# Designing an antibody Fv against SdhE

The target is FAD assembly factor SdhE from Parvibaculum sedimenti: MAENPPTDHDIRLRRLKFRSWHRGIKEMDLILGHFADEMLDSLAPADLDDYERLIEIQDITLYNWISGHEKVPAEFETSVFNRIRSAQHLKTALWQQNG

The starting Fv, numbered sequentially along each chain: VH: QVQLQQSDAELVKPGASVKISCKASGYNFTFFLMHWAKQKPEQGLEWIGYINPDNGITKYNEKFKGKATLTADKSSSTAYMQLNSLTSEDSAVYFCKRSLLDHWGQGTTLTVSS VL: DIQMTQSPASLSVSVGETVTITCRASENIGRGLAWYQQKQGKSPQLLVYAVSYLADGVPSRFSGSGSGTQYSLKINSLQSEDFGSYYCQHYYSSVRTFGGGTRLEIK

The predicted pose of the binder on its target:
């Protein structure tokens, strides 16, 4: 018997993880890629939808929202966005790049 | 600062159940997964599973299905692991660990003796 | 589930030597690979995440590398505080798996 093929969900997660790691800015690779590898499998459907929508935003804009240089629009201030912004490693990575 | 404080060591009889706690502080408890791991003396680490405290979603290592049950209490920022039908093979140190980077509890030693 | 095969199981070396520890995954895990150090009687501590990124405070003599299914941790110019146990772990899929561990001892 052939092995079970990946589900649509598995394909979606794999694509989201790939996109999370392949950004235009190194900092965004680390912020989004590490989050995706650790967290995406555990997200409820609505949270996963919110994440997918969030990573469509341009890297410079996302960086400014996460770092607090710009206020995040209400439609993107989701549970998943707040988790990303709260990660301890994100703050350290942002500071260390300037040193 | 992030801190994970585990409950004290337990000495229990075979066949009993035990519930180990992991109280989180210094961060939003519901924003990160809580993982659990087992380590027998002079042996390696085994991943038991995780719980997402926000939504209650759990994932278990197949080896621990039926042995371990993971729960979380948002109001007390505490994760729990219940171990059932204890045998001497369950004697180990158990760790909780927050997802994303390096935040481990101090470990809880469980001794199962007849 | 993704299996992690770590080698060697133990290694006896002298201060100043260079050590390489390897992990093989049973399938592609991309960048979802971490390395932990554990001293006797202590909780594990993160050394490396995302294959090659050092955790805060980890000396630059540690480095991680690899892709696909093959990964390595290298310790250049070993120091006395580096002895202990080392574990790889993948976090690419919902199930997480540790490697079997490597005990690093003074020769």
């Amino acid at each position: 018997m052939a092995e079970n093929p990946p589900t649509d969900h598995d394909i979606r997660l794999r694509r989201l993880k790939f996109r999370s790691w392949h950004r235009g800015i190194k900092e965004m690779d680390l912020i989004l890629g590490h989050f995706a590898d650790e967290m995406l499998d555990s997200l409820a459907p609505a949270d996963l939808d919110d994440y997918e929508r969030l990573i469509e935003i341009q890297d410079i804009t996302l960086y400014n929202w996460i770092s607090g240089h710009e206020k995040v629009p209400a439609e993107f201030e989701t549970s998943v966005f707040n988790r990303i912004r709260s990660a301890q490693h994100l703050k350290t990575a942002l500071w260390q790049q300037n040193g | 600062q992030v801190q994970l404080q585990q409950s004290d060591a337990e000495l229990v009889k075979p066949g009993a159940s035990v519930k180990i706690s992991c109280k989180a502080s210094g961060y939003n408890f519901t924003f990160f997964l809580m993982h659990w791991a087992k380590q027998k003396p002079e042996q390696g680490l085994e991943w038991i599973g995780y719980i997402n405290p926000d939504n209650g979603i759990t994932k278990y290592n197949e080896k621990f299905k039926g042995k371990a049950t993971l729960t979380a209490d948002k109001s007390s920022s505490t994760a729990y692991m219940q171990l059932n039908s204890l045998t001497s093979e369950d004697s180990a140190v158990y760790f909780c660990k927050r997802s994303l980077l390096d935040h481990w509890g101090q470990g809880t030693t469980l001794t199962v003796s007849s | 589930d993704i299996q992690m095969t770590q080698s060697p199981a133990s290694l006896s070396v002298s201060v100043g030597e260079t050590v390489t520890i390897t992990c093989r995954a049973s399938e592609n895990i991309g960048r979802g690979l971490a390395w932990y150090q554990q001293k006797q009687g202590k909780s594990p501590q993160l050394l490396v995440y995302a294959v090659s990124y050092l955790a805060d405070g980890v000396p630059s003599r540690f480095s991680g590398s690899g892709s696909g299914t093959q990964y390595s941790l290298k310790i250049n110019s070993l120091q006395s505080e580096d002895f202990g146990s080392y574990y790889c772990q993948h976090y690419y899929s919902s199930v997480r798996t540790f490697g079997g561990g490597t005990r690093l001892e003074i020769k």

All structures and outcomes here are computed predictions, not measurements.

## Trial 1: light-chain Y92R

Light-chain Y92 hydrogen-bonds through its backbone to target K17. How does arginine look for binding?

Result: Unremarkable, with predicted binding about unchanged. R92 keeps that bond and adds a salt bridge to target D37, but the starting design remains the baseline.

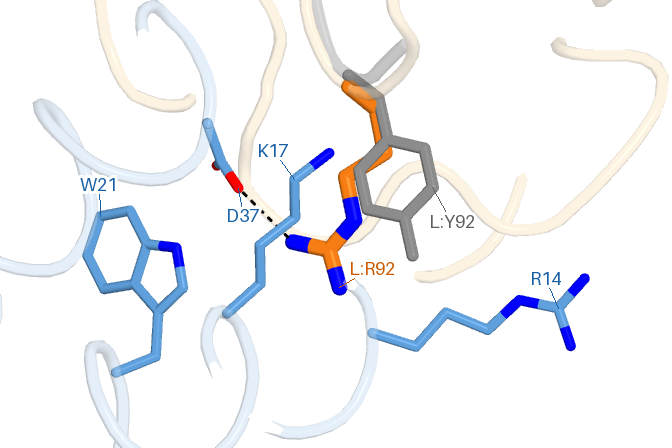
Light-chain Y92R, with the old side chain gray, the new one orange, and target residues including K17 and D37 blue. Throughout, dashed lines are the polar contacts of just the one model drawn; the text counts only contacts that most of the models share.

## Trial 2: heavy-chain L33Y and N52R, light-chain G32R

Heavy-chain L33 rests against target M39 and S42, heavy-chain N52 hydrogen-bonds to S42, and light-chain G32 grazes target D37. Suppose all three were replaced: what would happen to binding?

Result: It would probably weaken greatly. No reliable pose emerges. The larger side chains may crowd the interface, but their effects cannot be separated.

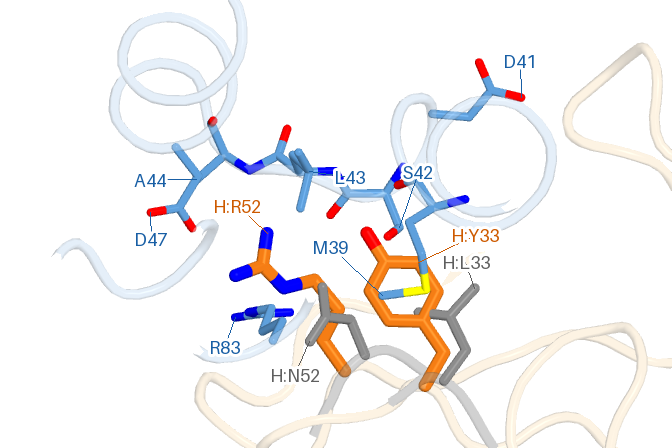
Heavy-chain L33Y and N52R overlaid on the baseline pose, near target M39 and S42.

## Trial 3: light-chain R96Y

Light-chain R96 hydrogen-bonds to the backbone of target E38. Does tyrosine improve binding, or is it a liability?

Result: Neither; it is predicted to be neutral. Tyrosine only brushes target D37 and E38. Heavy-chain S99 gains a hydrogen bond to E38, perhaps compensating.

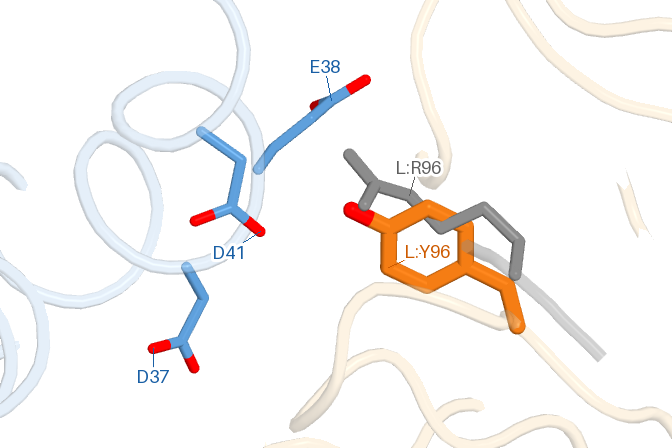
Light-chain R96Y beside target D37, E38 and D41.

## Trial 4: light-chain S94L

Light-chain S94 lies against target D41 and bonds to it through its own backbone. With leucine, is binding stronger or weaker?

Result: Weaker, as modelled. Leucine still touches D41, but the hydrogen bond disappears, and heavy-chain L100 loses target F35 and M39. The added bulk may shift the binder.

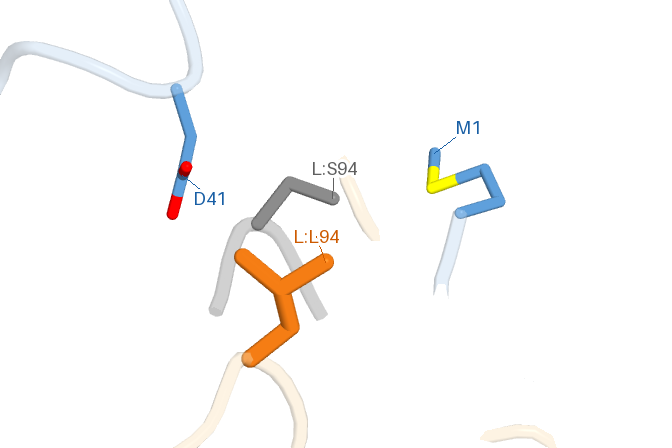
Light-chain S94L with target M1 and D41.

## Trial 5: heavy-chain F31G, light-chain Y49M and S93G

Heavy-chain F31 contacts target N82, R83 and S86. Light-chain Y49 covers target L30 and H34, while light-chain S93 skims target K17 and D41. Do these replacements favour binding or disfavour it?

Result: They strongly disfavour it in the prediction, leaving the binder's placement uncertain. Losing two aromatic contacts is a plausible cause.

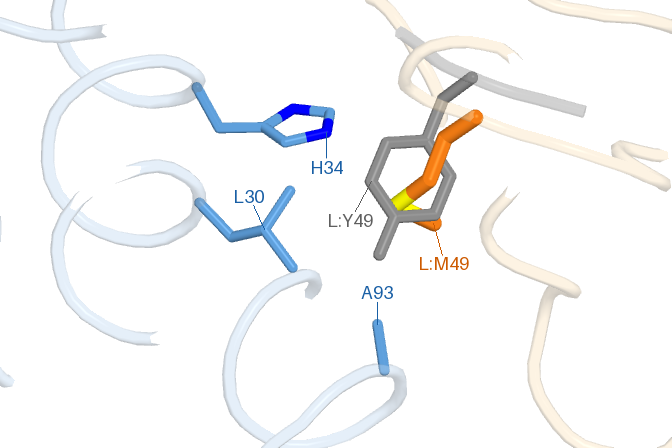
Light-chain Y49M near target L30 and H34.

## Trial 6: heavy-chain N52Y and S99L, light-chain R31G

Heavy-chain N52 bonds to target S42, heavy-chain S99 grazes target E38 and M39, and light-chain R31 leans on target W21. Which bin fits this variant: stronger binder, weaker binder, or no change?

Result: A much weaker predicted binder. Without a dependable pose, lost contacts and crowding are only possible explanations.

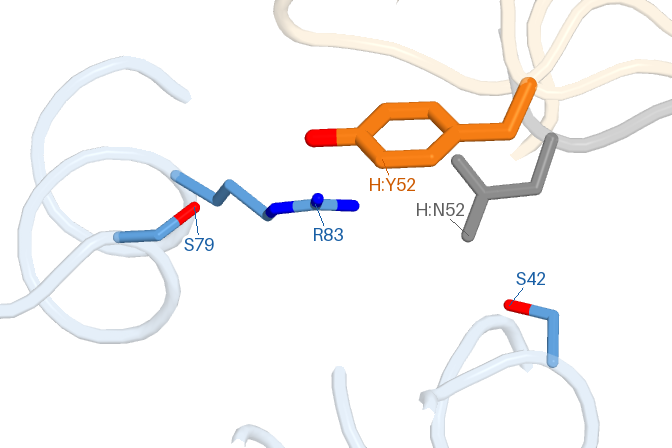
Heavy-chain N52Y overlaid on the baseline pose, near target S42 and R83.

## Trial 7: light-chain R96L

Light-chain R96 bonds to the backbone of target E38. How does leucine look for binding?

Result: Unremarkable; predicted binding holds. Leucine makes no lasting target contact, and heavy-chain S99 again bonds to E38. The arginine appears dispensable in this baseline.

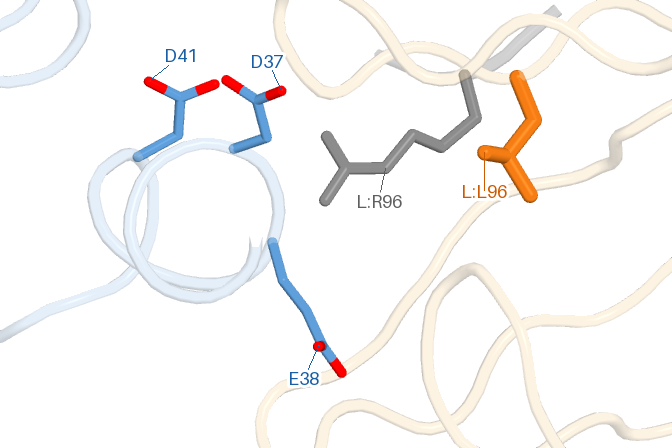
Light-chain R96L with target D37, E38 and D41.

## Trial 8: heavy-chain H35R, N52D and N55M

Heavy-chain H35 brushes target E38, while heavy-chain N52 and N55 both hydrogen-bond to target S42. Suppose these replacements were introduced: how would binding respond?

Result: It would likely weaken sharply. The complex has no trustworthy pose. Disrupting both asparagines may release S42, though the bulky arginine could also matter.

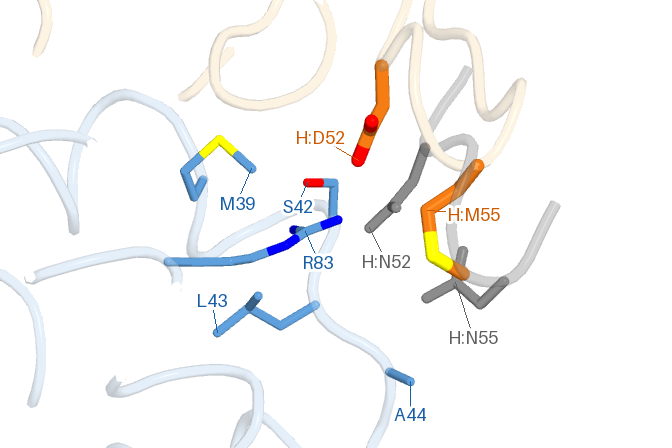
Heavy-chain N52D and N55M near target S42 and A44.

## Trial 9: heavy-chain L33R and N52Q, light-chain S93N

Heavy-chain L33 contacts target M39 and S42, heavy-chain N52 bonds to S42, and light-chain S93 skims target K17 and D41. Does this set improve binding, or is it a liability?

Result: It is a large predicted liability, and the docking becomes uncertain. A charge beside M39 and a longer amide at S42 may both fit poorly.

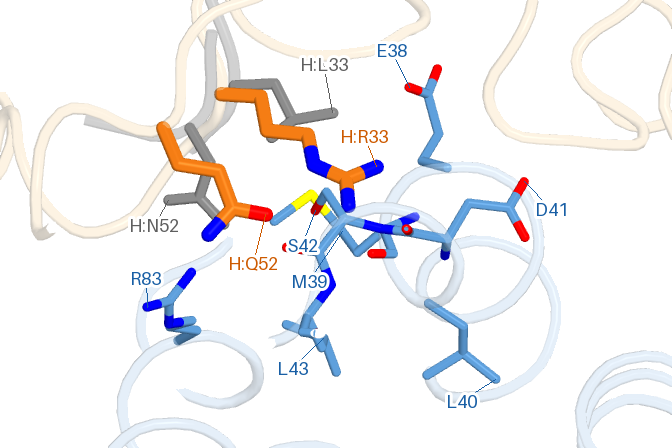
Heavy-chain L33R and N52Q overlaid on the baseline pose, near target M39 and S42.

## Trial 10: heavy-chain Y50F

Heavy-chain Y50 sits against target S42. With phenylalanine, is binding stronger or weaker?

Result: Neither; about equal in the prediction. The ring keeps that contact, suggesting the hydroxyl adds little in this baseline.

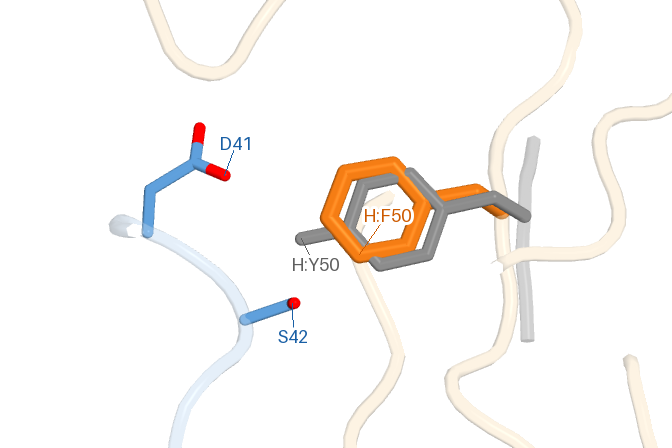
Heavy-chain Y50F beside target D41 and S42.

## Trial 11: heavy-chain L33V, S99A and L100F

Heavy-chain L33 contacts target M39 and S42, and heavy-chain S99 grazes target E38 and M39. Heavy-chain L100 nestles among target H34, F35, E38 and M39. Do the replacements favour binding or disfavour it?

Result: They favour predicted binding, and all three enter the baseline. F100 keeps leucine's partners and reaches target A87, V33 retains M39, and A99 still makes only light contact. Light-chain R96 gains a bond to target D37's backbone and a salt bridge with target D41. The ring may fill this largely hydrophobic patch while smaller neighbours make room, but no replacement can be credited alone.

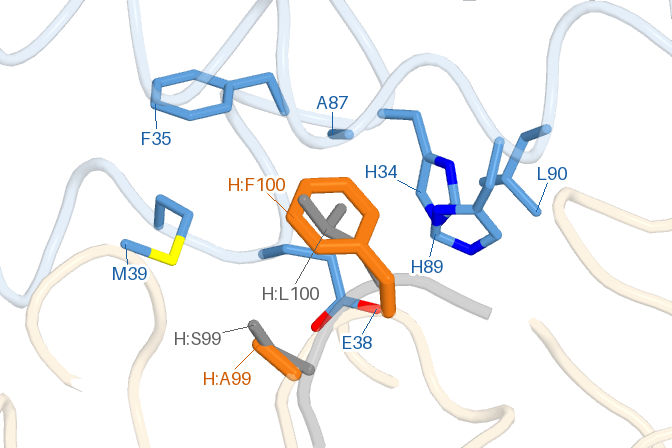
Heavy-chain L100F and S99A with target H34, F35, E38, M39 and A87.

## Trial 12: heavy-chain T58I, light-chain Y92R and S94A

Heavy-chain T58 has no stable target contact, light-chain Y92 bonds to target K17, and light-chain S94 now simply rests on target D41. Stronger binder, weaker binder, or no change?

Result: No change is predicted, so the baseline stays. I58 remains uninvolved, A94 keeps D41, and R92 keeps K17 while pairing with target D37, again without evident benefit.

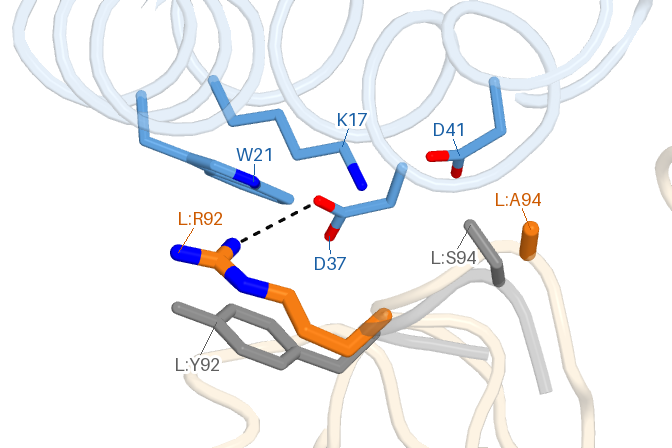
Light-chain Y92R and S94A near target K17, D37 and D41.

## Trial 13: heavy-chain L101G

In this baseline, heavy-chain L101 lies against target E38. How does glycine look for binding?

Result: Promising: predicted binding improves, and G101 joins the baseline. Glycine makes no steady target contact, so contacts do not explain the gain. It may let the loop settle around heavy-chain F100.

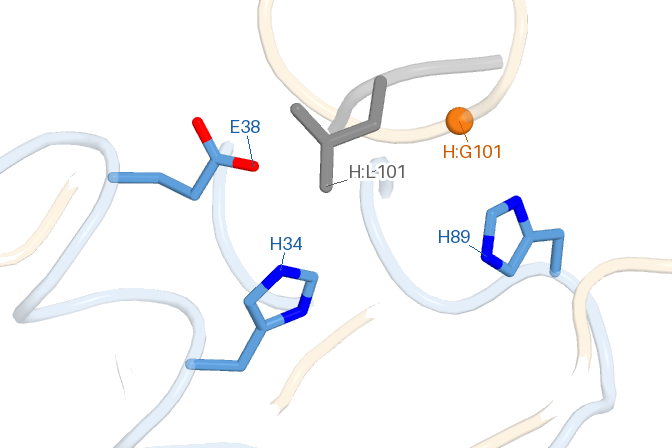
Heavy-chain L101G with target H34, E38 and H89.

## Trial 14: light-chain Y53S

Light-chain Y53 leans on target L30. Suppose serine took its place: what would happen to binding?

Result: Probably little change. Serine scarcely reaches L30, suggesting that contact contributes little. The baseline keeps tyrosine.

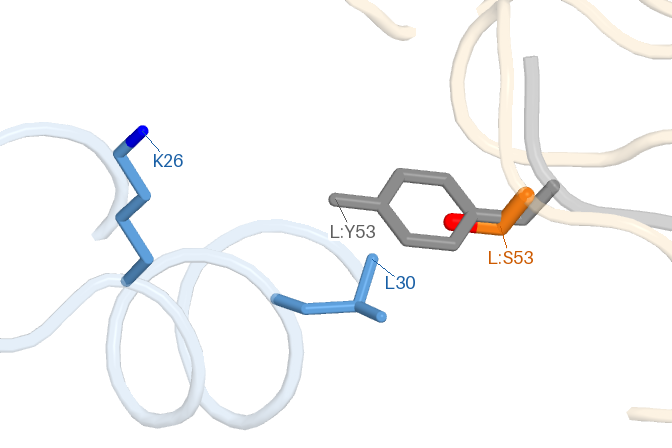
Light-chain Y53S near target K26 and L30.

## Trial 15: heavy-chain Y50H, I57W and F100K

Heavy-chain Y50 now hydrogen-bonds to target D41 and, like heavy-chain I57, touches target S42. Heavy-chain F100 contacts target H34, F35, E38, M39 and A87. Do these replacements improve binding, or are they a liability?

Result: They are a severe predicted liability, with no reliable pose. Burying lysine in the hydrophobic patch is probably costly, though the other replacements may contribute.

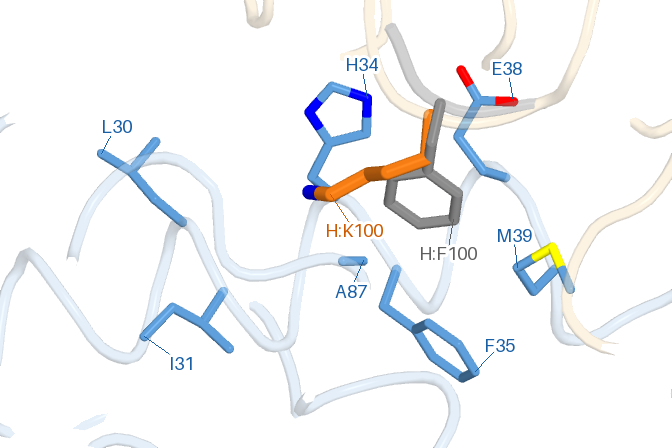
Heavy-chain F100K with target H34, F35, E38 and M39.

## Trial 16: heavy-chain N55M, light-chain Y49H and D56F

Heavy-chain N55 bonds to target S42's backbone; light-chain Y49 and D56 touch target H34 and K91, respectively. Is the variant's binding stronger or weaker?

Result: Far weaker, as modelled. H49 keeps H34, but M55 and F56 only graze target A44 and Q96, respectively. Heavy-chain F32, D54 and F100 each lose some packing. The missing S42 bond may contribute, though this trial does not isolate it.

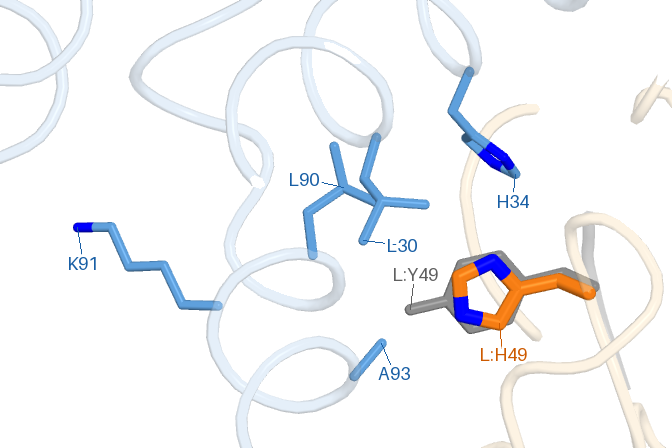
Light-chain Y49H near target L30, H34 and K91.

## Trial 17: heavy-chain N55D

Heavy-chain N55, which bonds to target S42's backbone, is replaced alone. Does similarly sized aspartate favour binding or disfavour it?

Result: It strongly disfavours predicted binding. D55 merely brushes target A44. Heavy-chain N52 and Y50 also lose hydrogen bonds to the side chains of target S42 and D41, although light-chain S94 regains one to D41. Like methionine, aspartate lacks asparagine's hydrogen-bond donor, which probably anchors this loop.

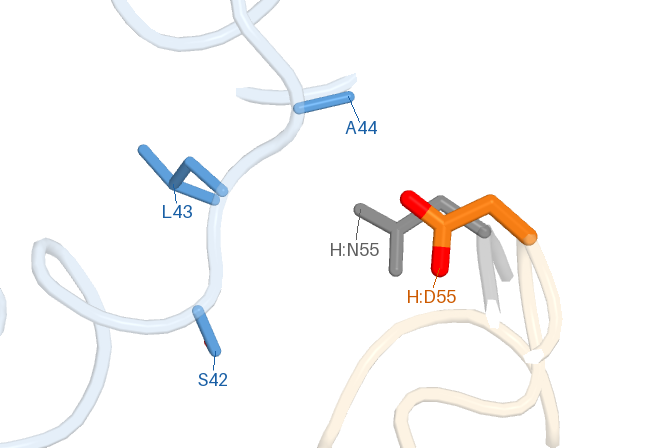
Heavy-chain N55D beside target S42, L43 and A44.

## The final design

The best design carries heavy-chain L33V, S99A, L100F and L101G, and is predicted to bind far better than the start: VH: QVQLQQSDAELVKPGASVKISCKASGYNFTFFVMHWAKQKPEQGLEWIGYINPDNGITKYNEKFKGKATLTADKSSSTAYMQLNSLTSEDSAVYFCKRAFGDHWGQGTTLTVSS VL: DIQMTQSPASLSVSVGETVTITCRASENIGRGLAWYQQKQGKSPQLLVYAVSYLADGVPSRFSGSGSGTQYSLKINSLQSEDFGSYYCQHYYSSVRTFGGGTRLEIK

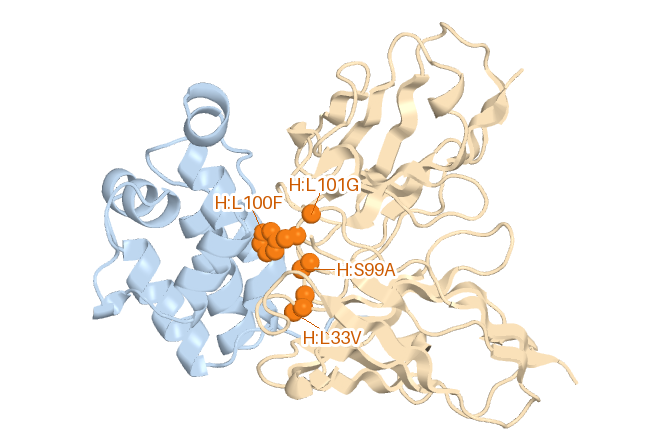
The final complex, target pale blue and binder pale orange, with replaced side chains as orange spheres.

## What SdhE wants from a binder

The predictions favour phenylalanine at heavy-chain 100, against the helical patch of target H34, F35, E38, M39 and A87, with compact heavy-chain V33, A99 and G101 around it. They also favour keeping heavy-chain N55, and probably N52, as hydrogen-bonding amides at target S42; only N55 is tested alone.

Around these, heavy-chain F31 and F32 cover the target helix from N82 to A87, heavy-chain D54 pairs with target R83, and heavy-chain Y50 engages target D41. Light-chain Y49 and Y91 set aromatic rings against target H34.

Light-chain 53, 92 and 96 tolerate the replacements tried, and an extra salt bridge to target D37 brings no predicted gain. The predictions argue against aspartate at heavy-chain 55 and bulk at light-chain 94. Less certainly, since the evidence comes from combined replacements, they also discourage large residues at heavy-chain 33, charge at heavy-chain 100, and replacing light-chain Y49.